# Side-chain replacements in a minibinder for 4a-hydroxytetrahydrobiopterin dehydratase

The target is 4a-hydroxytetrahydrobiopterin dehydratase from Flavobacteriales.

Target sequence: MDNNTEYEEISNQWLLENNKLIRSFKFKNFIITFNFMNEIALVAEEINHHPTWTNSYNQLKITLWTHDTNSLSKLDYLLAKRIDKLYEKFK

Starting binder sequence: QEKAAEEAAEAAREERKKEYLKKFQKQKNIYDFLEKEGEEEYAKKGGKTAEEYVDEQFKGFTFTIEWPPPPN

Folding the sequences together gives this model.
Amino acid sequence: MDNNTEYEEISNQWLLENNKLIRSFKFKNFIITFNFMNEIALVAEEINHHPTWTNSYNQLKITLWTHDTNSLSKLDYLLAKRIDKLYEKFK
Amino acid sequence: QEKAAEEAAEAAREERKKEYLKKFQKQKNIYDFLEKEGEEEYAKKGGKTAEEYVDEQFKGFTFTIEWPPPPN
Repeated sequence: MDNNTEYEEISNQWLLENNKLIRSFKFKNFIITFNFMNEIALVAEEINHHPTWTNSYNQLKITLWTHDTNSLSKLDYLLAKRIDKLYEKFK
Repeated sequence: QEKAAEEAAEAAREERKKEYLKKFQKQKNIYDFLEKEGEEEYAKKGGKTAEEYVDEQFKGFTFTIEWPPPPN
């Protein structure tokens, strides 16, 4: 099933809350955190789907949802999956 | 009709995207400015590298970029 398969392929660190996917990341320092954000920004432009995010020094909270539907869409799961992949390089 | 409404919605989405990207670009500009400042300080006095300088400037600061951006 497409929705189940896409949801199961993203990290279990993504929390499903209020029709949003939410995940927090912690890094060694700000430089690594900001480099991670820059890589995500490139993906967001590629798929034309952008996150809500809050950065506090070495911490990053990302919230994904689709405003037009006030819910989750396939693009939210795609972006989460791409973020999971990028994170493997930045751990 | 429906097509005109869809085109108006897409135009509004594009305007929100521009505002979102402005906020991200502003953060990148701040980073670049601080990196240059850190390079100048290191060249003059030694001590912390530009990376260490930039890193310290962001301790204690938090920024948020929302999608979609809040209205006006």

All structures and changes in binding described here are computed predictions, not laboratory measurements.

## K59->E/T64->V/E66->L

With K59->E/T64->V/E66->L in place, predicted binding is far weaker than for the template, the best design so far and here the starting binder. In the template, K59 on helix 2 rests against the target's Y57, strand residue T64 hydrogen-bonds to the target's T54, and loop residue E66 grazes the target's T52. Valine cannot make threonine's side-chain hydrogen bond, which may matter, but this mutant cannot be placed reliably on the target.

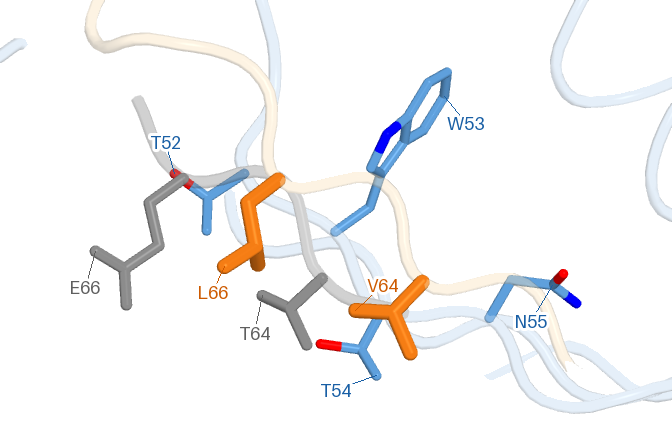
T64->V and E66->L near the target's T52, W53, T54 and N55, with old side chains gray, new ones orange and target residues blue. These views use one predicted model apiece and draw its polar contacts as dashes; the discussion ignores those that don't recur across predictions.

## Y20->L/Y31->F/F61->L

Consider Y20->L/Y31->F/F61->L. Relative to the template, predicted affinity is sharply lowered. Both tyrosines sit on helix 1: Y20 touches the target's H50 and P51 and hydrogen-bonds to its P51 backbone and W53, while Y31 covers the target's F30, I31 and F34. Loop residue F61 is peripheral. No dependable complex emerges, though losing both the ring and the hydroxyl at position 20 is a plausible cause.

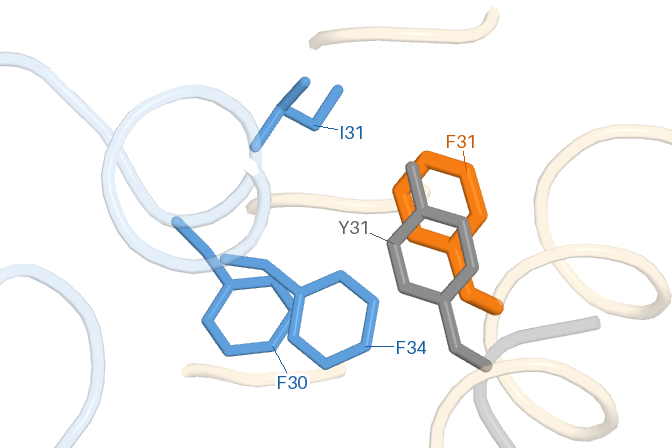
Y31->F beside the target's F30, I31 and F34.

## F24->L/F63->V/E66->L

F24->L/F63->V/E66->L yields a binder predicted to grip the target less firmly than the template does. F24, on helix 1, spans the target's M37, N38, A41 and W53, whereas leucine reaches only W53. On the binder's strand, V63 keeps the backbone hydrogen bond to the target's N55 but loses the packing against M37 and N55. Position 66 stays marginal. The smaller side chains probably leave this largely hydrophobic surface underfilled.

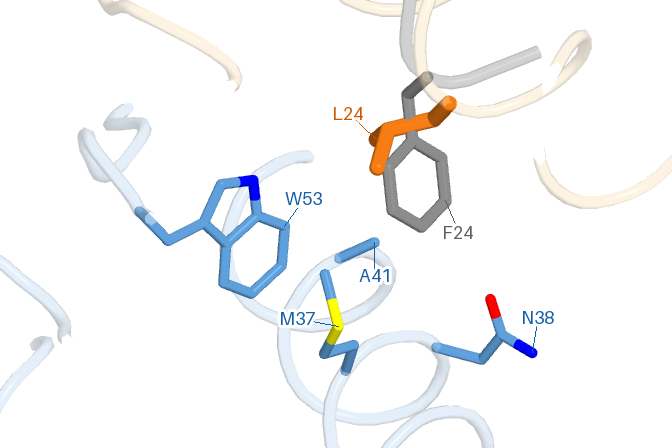
F24->L with the target's M37, N38, A41 and W53.

## D55->E

With D55->E in place, predicted binding is about the same as for the template, which keeps its aspartate. D55, on helix 2, touches the target's N29 and hydrogen-bonds to its Y57 and F30 backbone. The longer glutamate preserves these contacts and adds packing against the target's F30 and I31 and a bond to the I31 backbone. Either carboxylate seems to serve, and extra contacts need not bring a gain.

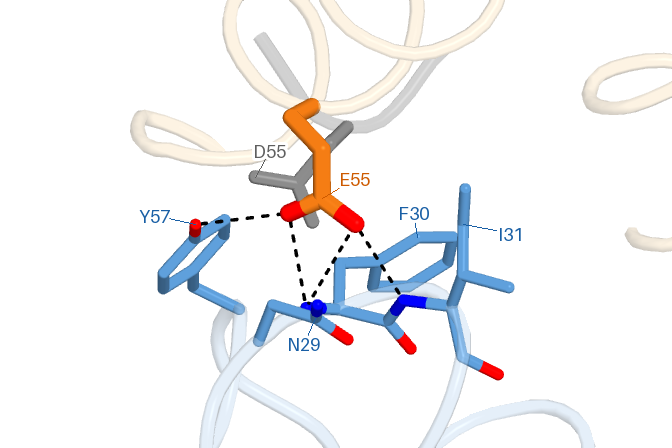
D55->E among the target's N29, F30, I31 and Y57.

## F58->L/K59->R/F63->I

Consider F58->L/K59->R/F63->I. Its computed affinity falls far below the template's. On helix 2, L58 and R59 still touch the target's F30 and Y57, respectively. I63, like valine before it, retains the backbone bond to the target's N55 but gives up packing against M37 and N55. The binder's W67 also loses its backbone bond to the target's W65. These modest changes do not fully explain so large a drop.

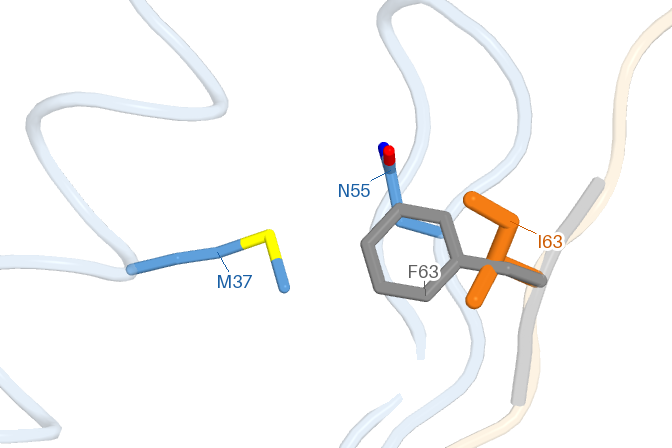
F63->I next to the target's M37 and N55.

## Y31->D/K59->L/P68->V

Y31->D/K59->L/P68->V gives a binder expected to hold the target much less firmly than the template, and its position is uncertain. The replacements alter the residues facing the target's F30/I31/F34 patch, Y57 and H67, respectively. Aspartate at 31 is a natural suspect, since burying a charge against hydrocarbon is costly, but its effect is not isolated.

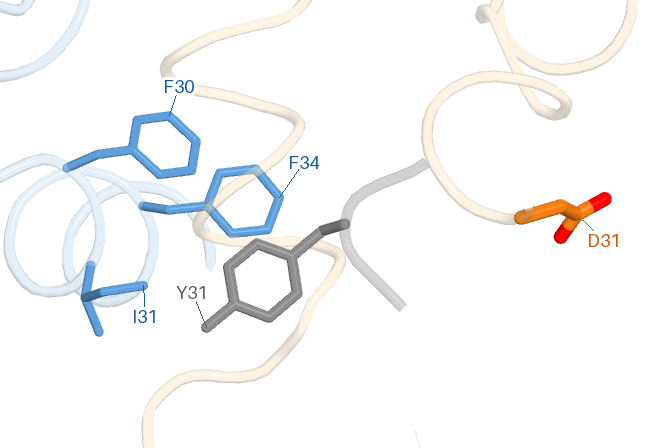
Y31->D, laid onto the template's pose, with the target's F30, I31 and F34.

## K28->Q

With K28->Q in place, modelled binding roughly matches the template's, and the replacement is not kept. Both side chains lie against the target's F34 from helix 1, suggesting that their hydrocarbon stems matter more than a positive charge. Elsewhere, the binder's Q27 gains a hydrogen bond to the target's N55, while its F24 and F63 lose some packing.

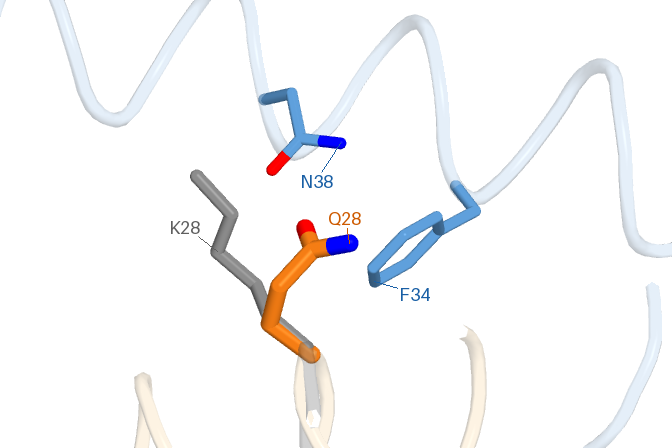
K28->Q near the target's F34 and N38.

## R16->A/K17->L/Y20->F

Consider R16->A/K17->L/Y20->F. Predicted affinity is greatly reduced relative to the template. R16 only brushes the target's D68, but K17, next along helix 1, forms a salt bridge with the target's E45, hydrogen-bonds to N48 and touches H50. The prediction finds no convincing arrangement for this mutant, perhaps because neither L17 nor F20 can make the polar side-chain contacts of the residue it replaces.

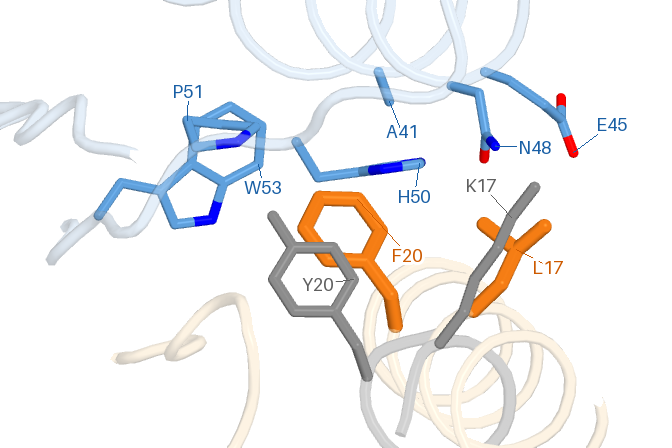
Y20->F and K17->L facing the target's A41, E45, N48, H50, P51 and W53.

## E51->V/K59->L/P68->F

E51->V/K59->L/P68->F produces a much looser predicted grip than the template's. On helix 2, V51 makes fuller contact with the target's I31 than glutamate does, and L59 still meets the target's Y57. In the binder's tail, F68 keeps proline's contact with the target's H67. However, the binder's T62 and F63 lose packing, and its W67 loses the bond to the target's W65. Removing a rigid proline may unsettle this stretch, although the other replacements could contribute.

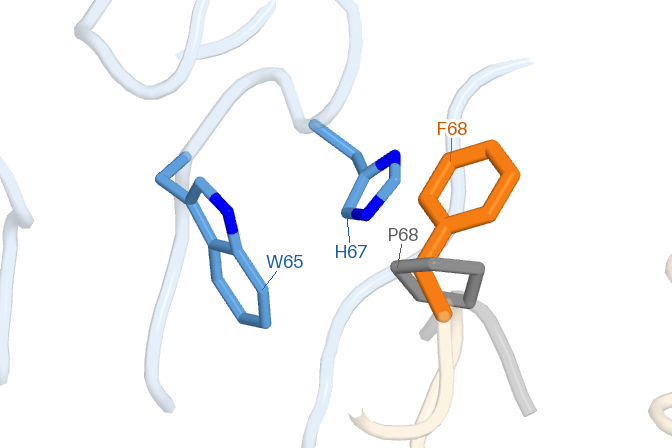
P68->F beside the target's W65 and H67.

## Y20->F/T62->S/I65->M

With Y20->F/T62->S/I65->M in place, binding is predicted to be much weaker than for the template. F20 lies against the target's H50, P51 and W53 but lacks tyrosine's hydrogen bonds. On the strand, S62 still bonds to the target's S56 and adds a bond to the N55 backbone, while M65 retains isoleucine's contacts with the target's W53. The missing hydroxyl is a likely cost, though serine and methionine also favor a strand less than the branched residues they replace.

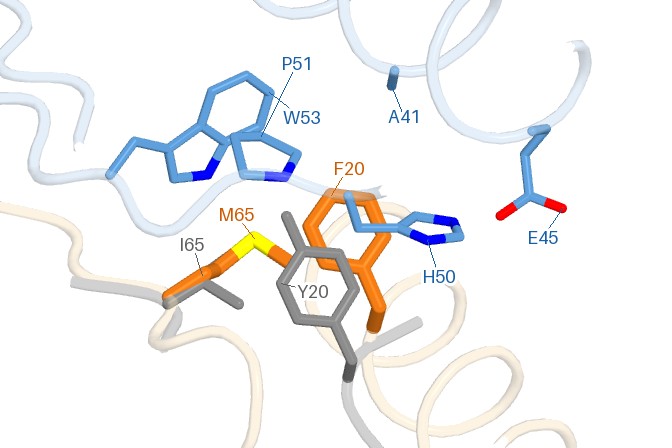
Y20->F and I65->M with the target's A41, E45, H50, P51 and W53.

## Y20->W

Consider Y20->W. Relative to the template, predicted affinity is raised, and this mutant becomes the new template. Tryptophan keeps the contacts with the target's H50 and P51, including the hydrogen bond to the P51 backbone. It trades the bond to the target's W53 for packing and also reaches A41. The indole probably suits this site because it combines a broader ring surface with a hydrogen-bond donor. The gain comes despite lost packing at the binder's T62 and F63.

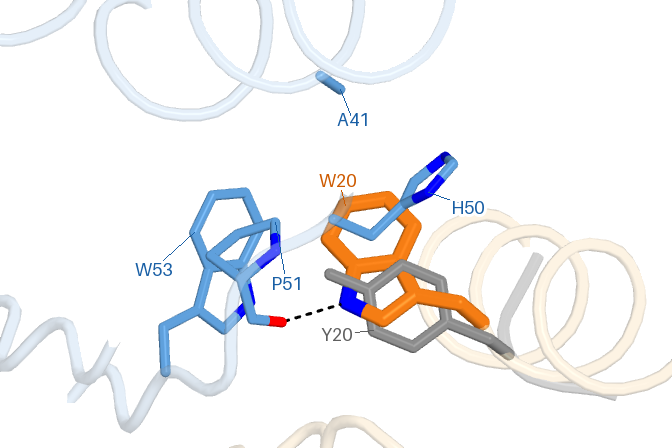
Y20->W among the target's A41, H50, P51 and W53.

## R16->Q/K17->R/A43->K

R16->Q/K17->R/A43->K yields a binder predicted to grip more firmly than the template, and all three replacements are carried forward alongside W20. R17 preserves lysine's salt bridge with the target's E45 and contact with H50, and now also lies against E45. Q16 gives up a salt bridge that R16 makes with the target's D68 in the W20 template. Position 43 stays clear of the target before and after. Arginine's broad, flat charged group may explain the gain, but it is not tested alone.

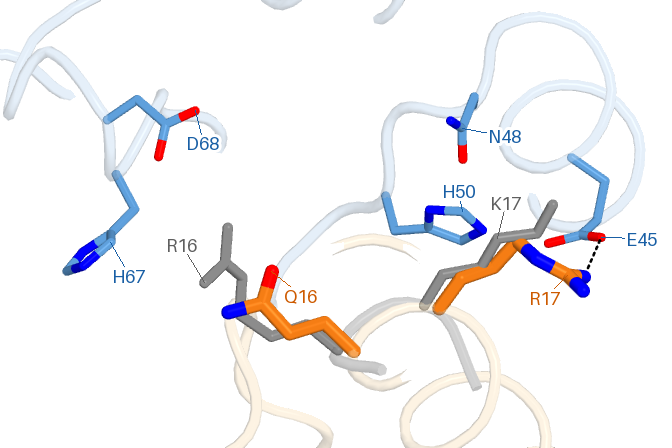
K17->R and R16->Q near the target's E45, N48, H50, H67 and D68.

## K28->D

With K28->D in place, predicted binding is far weaker than for the template, and the binder has no well-defined position. Lysine, like the tolerated glutamine, can lay its stem against the target's F34. Aspartate is shorter, would bring a negative charge close to that ring, and is less favorable in a helix, any of which could explain the loss.

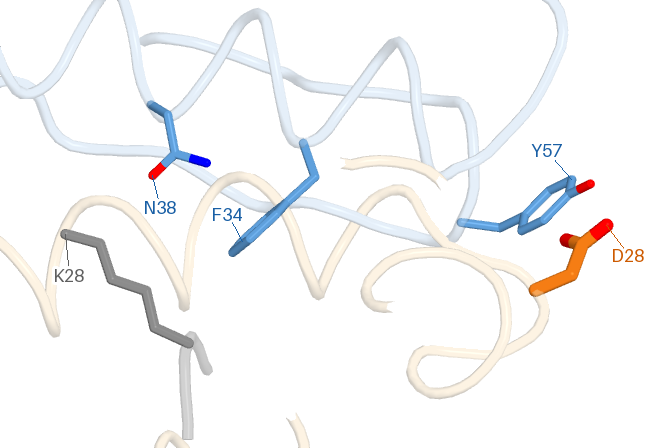
K28->D, laid onto the template's pose, with the target's F34, N38 and Y57.

## W20->L/K59->I/F63->S

Consider W20->L/K59->I/F63->S. Expected affinity drops steeply from the template's, with no trustworthy model of the complex. Leucine lacks both the breadth of W20 and its donor for the target's P51 backbone. The other replacements put a branched side chain opposite the target's Y57 and remove a ring from the binder's strand, so position 20 may be only part of the cause.

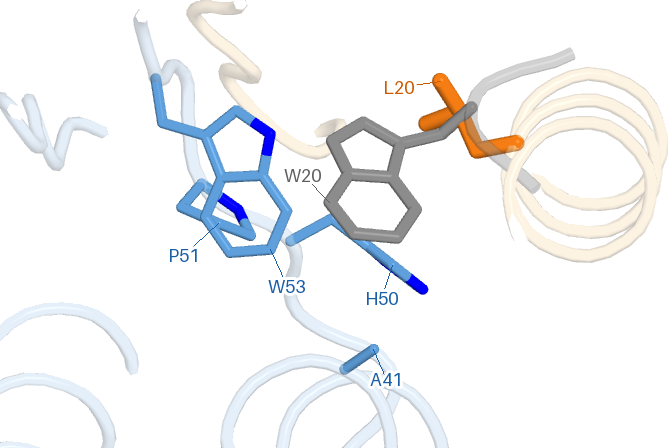
W20->L, laid onto the template's pose, with the target's A41, H50, P51 and W53.

## R17->Q/Q27->V/E66->T

R17->Q/Q27->V/E66->T gives a binder with a far poorer predicted hold than the template. Neutral glutamine at 17 cannot form the salt bridge with the target's E45. Q27, on helix 1, touches the target's F34 and hydrogen-bonds to N55, a bond valine cannot supply. E66 has little contact to lose. The polar losses are plausible causes, but the mutant's placement is too uncertain to confirm them.

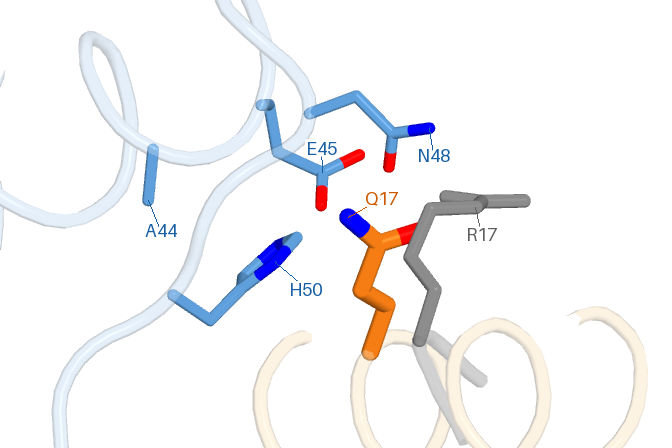
R17->Q, laid onto the template's pose, with the target's A44, E45, N48 and H50.

## W20->A/F24->H/Y31->L

With W20->A/F24->H/Y31->L in place, computed binding is much weaker than for the template, and no clear binding mode appears. These helix 1 aromatics together cover the target from H50 and P51, across W53 and M37, to F30 and I31. Shrinking all three, and making position 24 more polar, probably removes much of the hydrophobic contact.

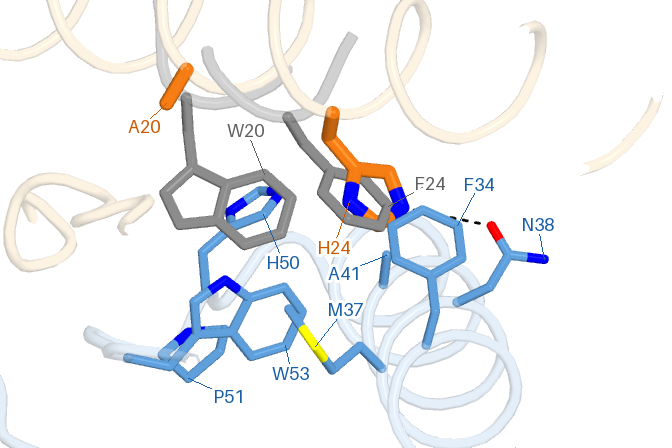
F24->H and W20->A facing the target's F34, M37, N38, A41, H50, P51 and W53.

## W20->M/Q27->L/P68->Y

Consider W20->M/Q27->L/P68->Y. Predicted affinity lies well below the template's, by a large margin, and the geometry is unresolved. Methionine and leucine cannot reproduce the side-chain hydrogen bonds of W20 and Q27 to the target's P51 and N55, while tyrosine replaces the compact proline beside the target's H67. Hydrophobic character alone seems insufficient, though the effects cannot be separated.

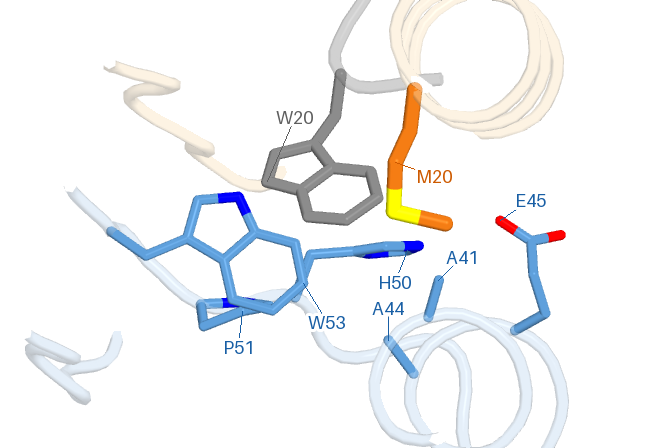
W20->M with the target's A41, A44, E45, H50, P51 and W53.

## Y31->I

Y31->I yields a binder predicted to grip less firmly than the template. The new isoleucine still touches the target's F30 and F34 but no longer reaches the target's own I31. Nearby, the binder's V54 gains contact with the target's F30, and its D55 loses contact with N29. This lone replacement suggests that tyrosine's long, flat side chain covers the patch better than a short, branched one.

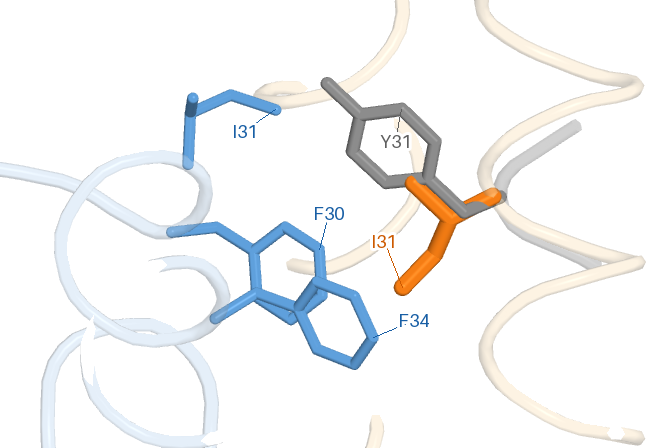
The binder's Y31->I beside the target's F30, I31 and F34.

## R17->N/F61->I/P68->L

With R17->N/F61->I/P68->L in place, predicted binding is weaker than for the template. N17 hydrogen-bonds to the target's N48 and H50 but loses the salt bridge with E45, while position 61 remains peripheral. L68 leaves the target's H67, which the binder's P69 now touches, and the binder's W67 loses its bond to the target's W65. Both the lost charge pair and the shifted tail may contribute.

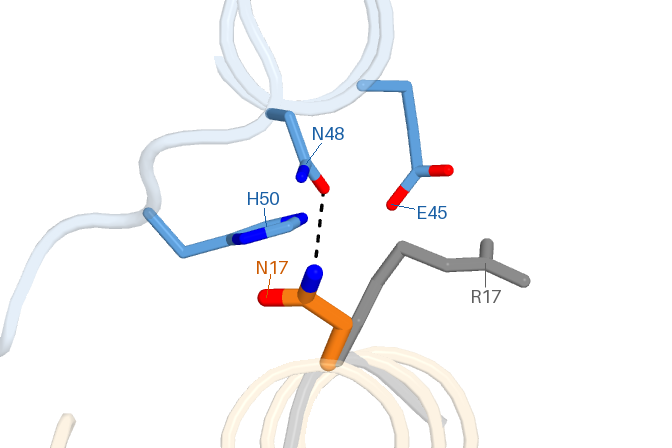
R17->N near the target's E45, N48 and H50.

## The resulting binder and what the target favors

The best design overall carries R16->Q/K17->R/Y20->W/A43->K. It is predicted to bind far more strongly than the starting binder, with a confidently modelled interface.

Final binder sequence: QEKAAEEAAEAAREEQRKEWLKKFQKQKNIYDFLEKEGEEEYKKKGGKTAEEYVDEQFKGFTFTIEWPPPPN

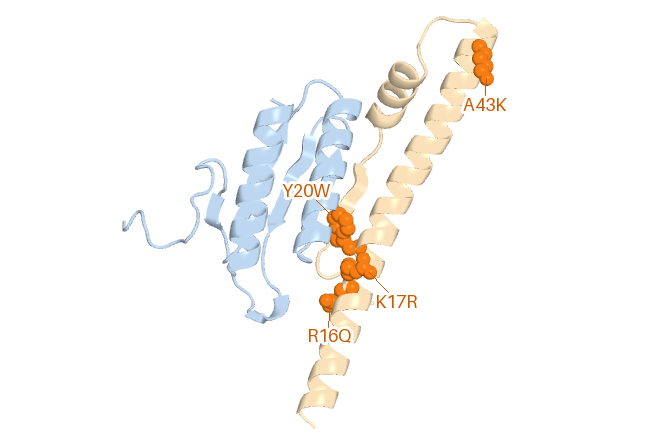
The final complex, with the target pale blue, the binder pale orange and side chains that differ from the start as orange spheres.

The predictions favor a row of large aromatics on the binder's helix 1. Position 20 does best with tryptophan, which covers the target's A41, H50, P51 and W53 and donates a hydrogen bond to the P51 backbone. Position 31 prefers tyrosine to isoleucine over the target's F30, I31 and F34. Phenylalanine at 24 spans the surface between them, although its replacements are tested only in combination.

Around this core, the models favor a long, positive side chain at binder position 17 for the target's E45, and lysine or glutamine at 28 against the target's F34. On helix 2, either aspartate or glutamate at 55 can bond to the target's F30 backbone and Y57. Binder residues 62 to 65 pair with the target's strand from W53 to S56, and W67 and P68 extend the interface. These are best retained, though no single replacement tests them.

The predictions argue most directly against aspartate at 28 and isoleucine at 31. On the less certain evidence of combined replacements, they also disfavor shrinking the interface aromatics, neutralizing position 17, replacing P68, and exchanging hydrogen-bonding side chains at 20, 27 or 64 for purely hydrophobic ones.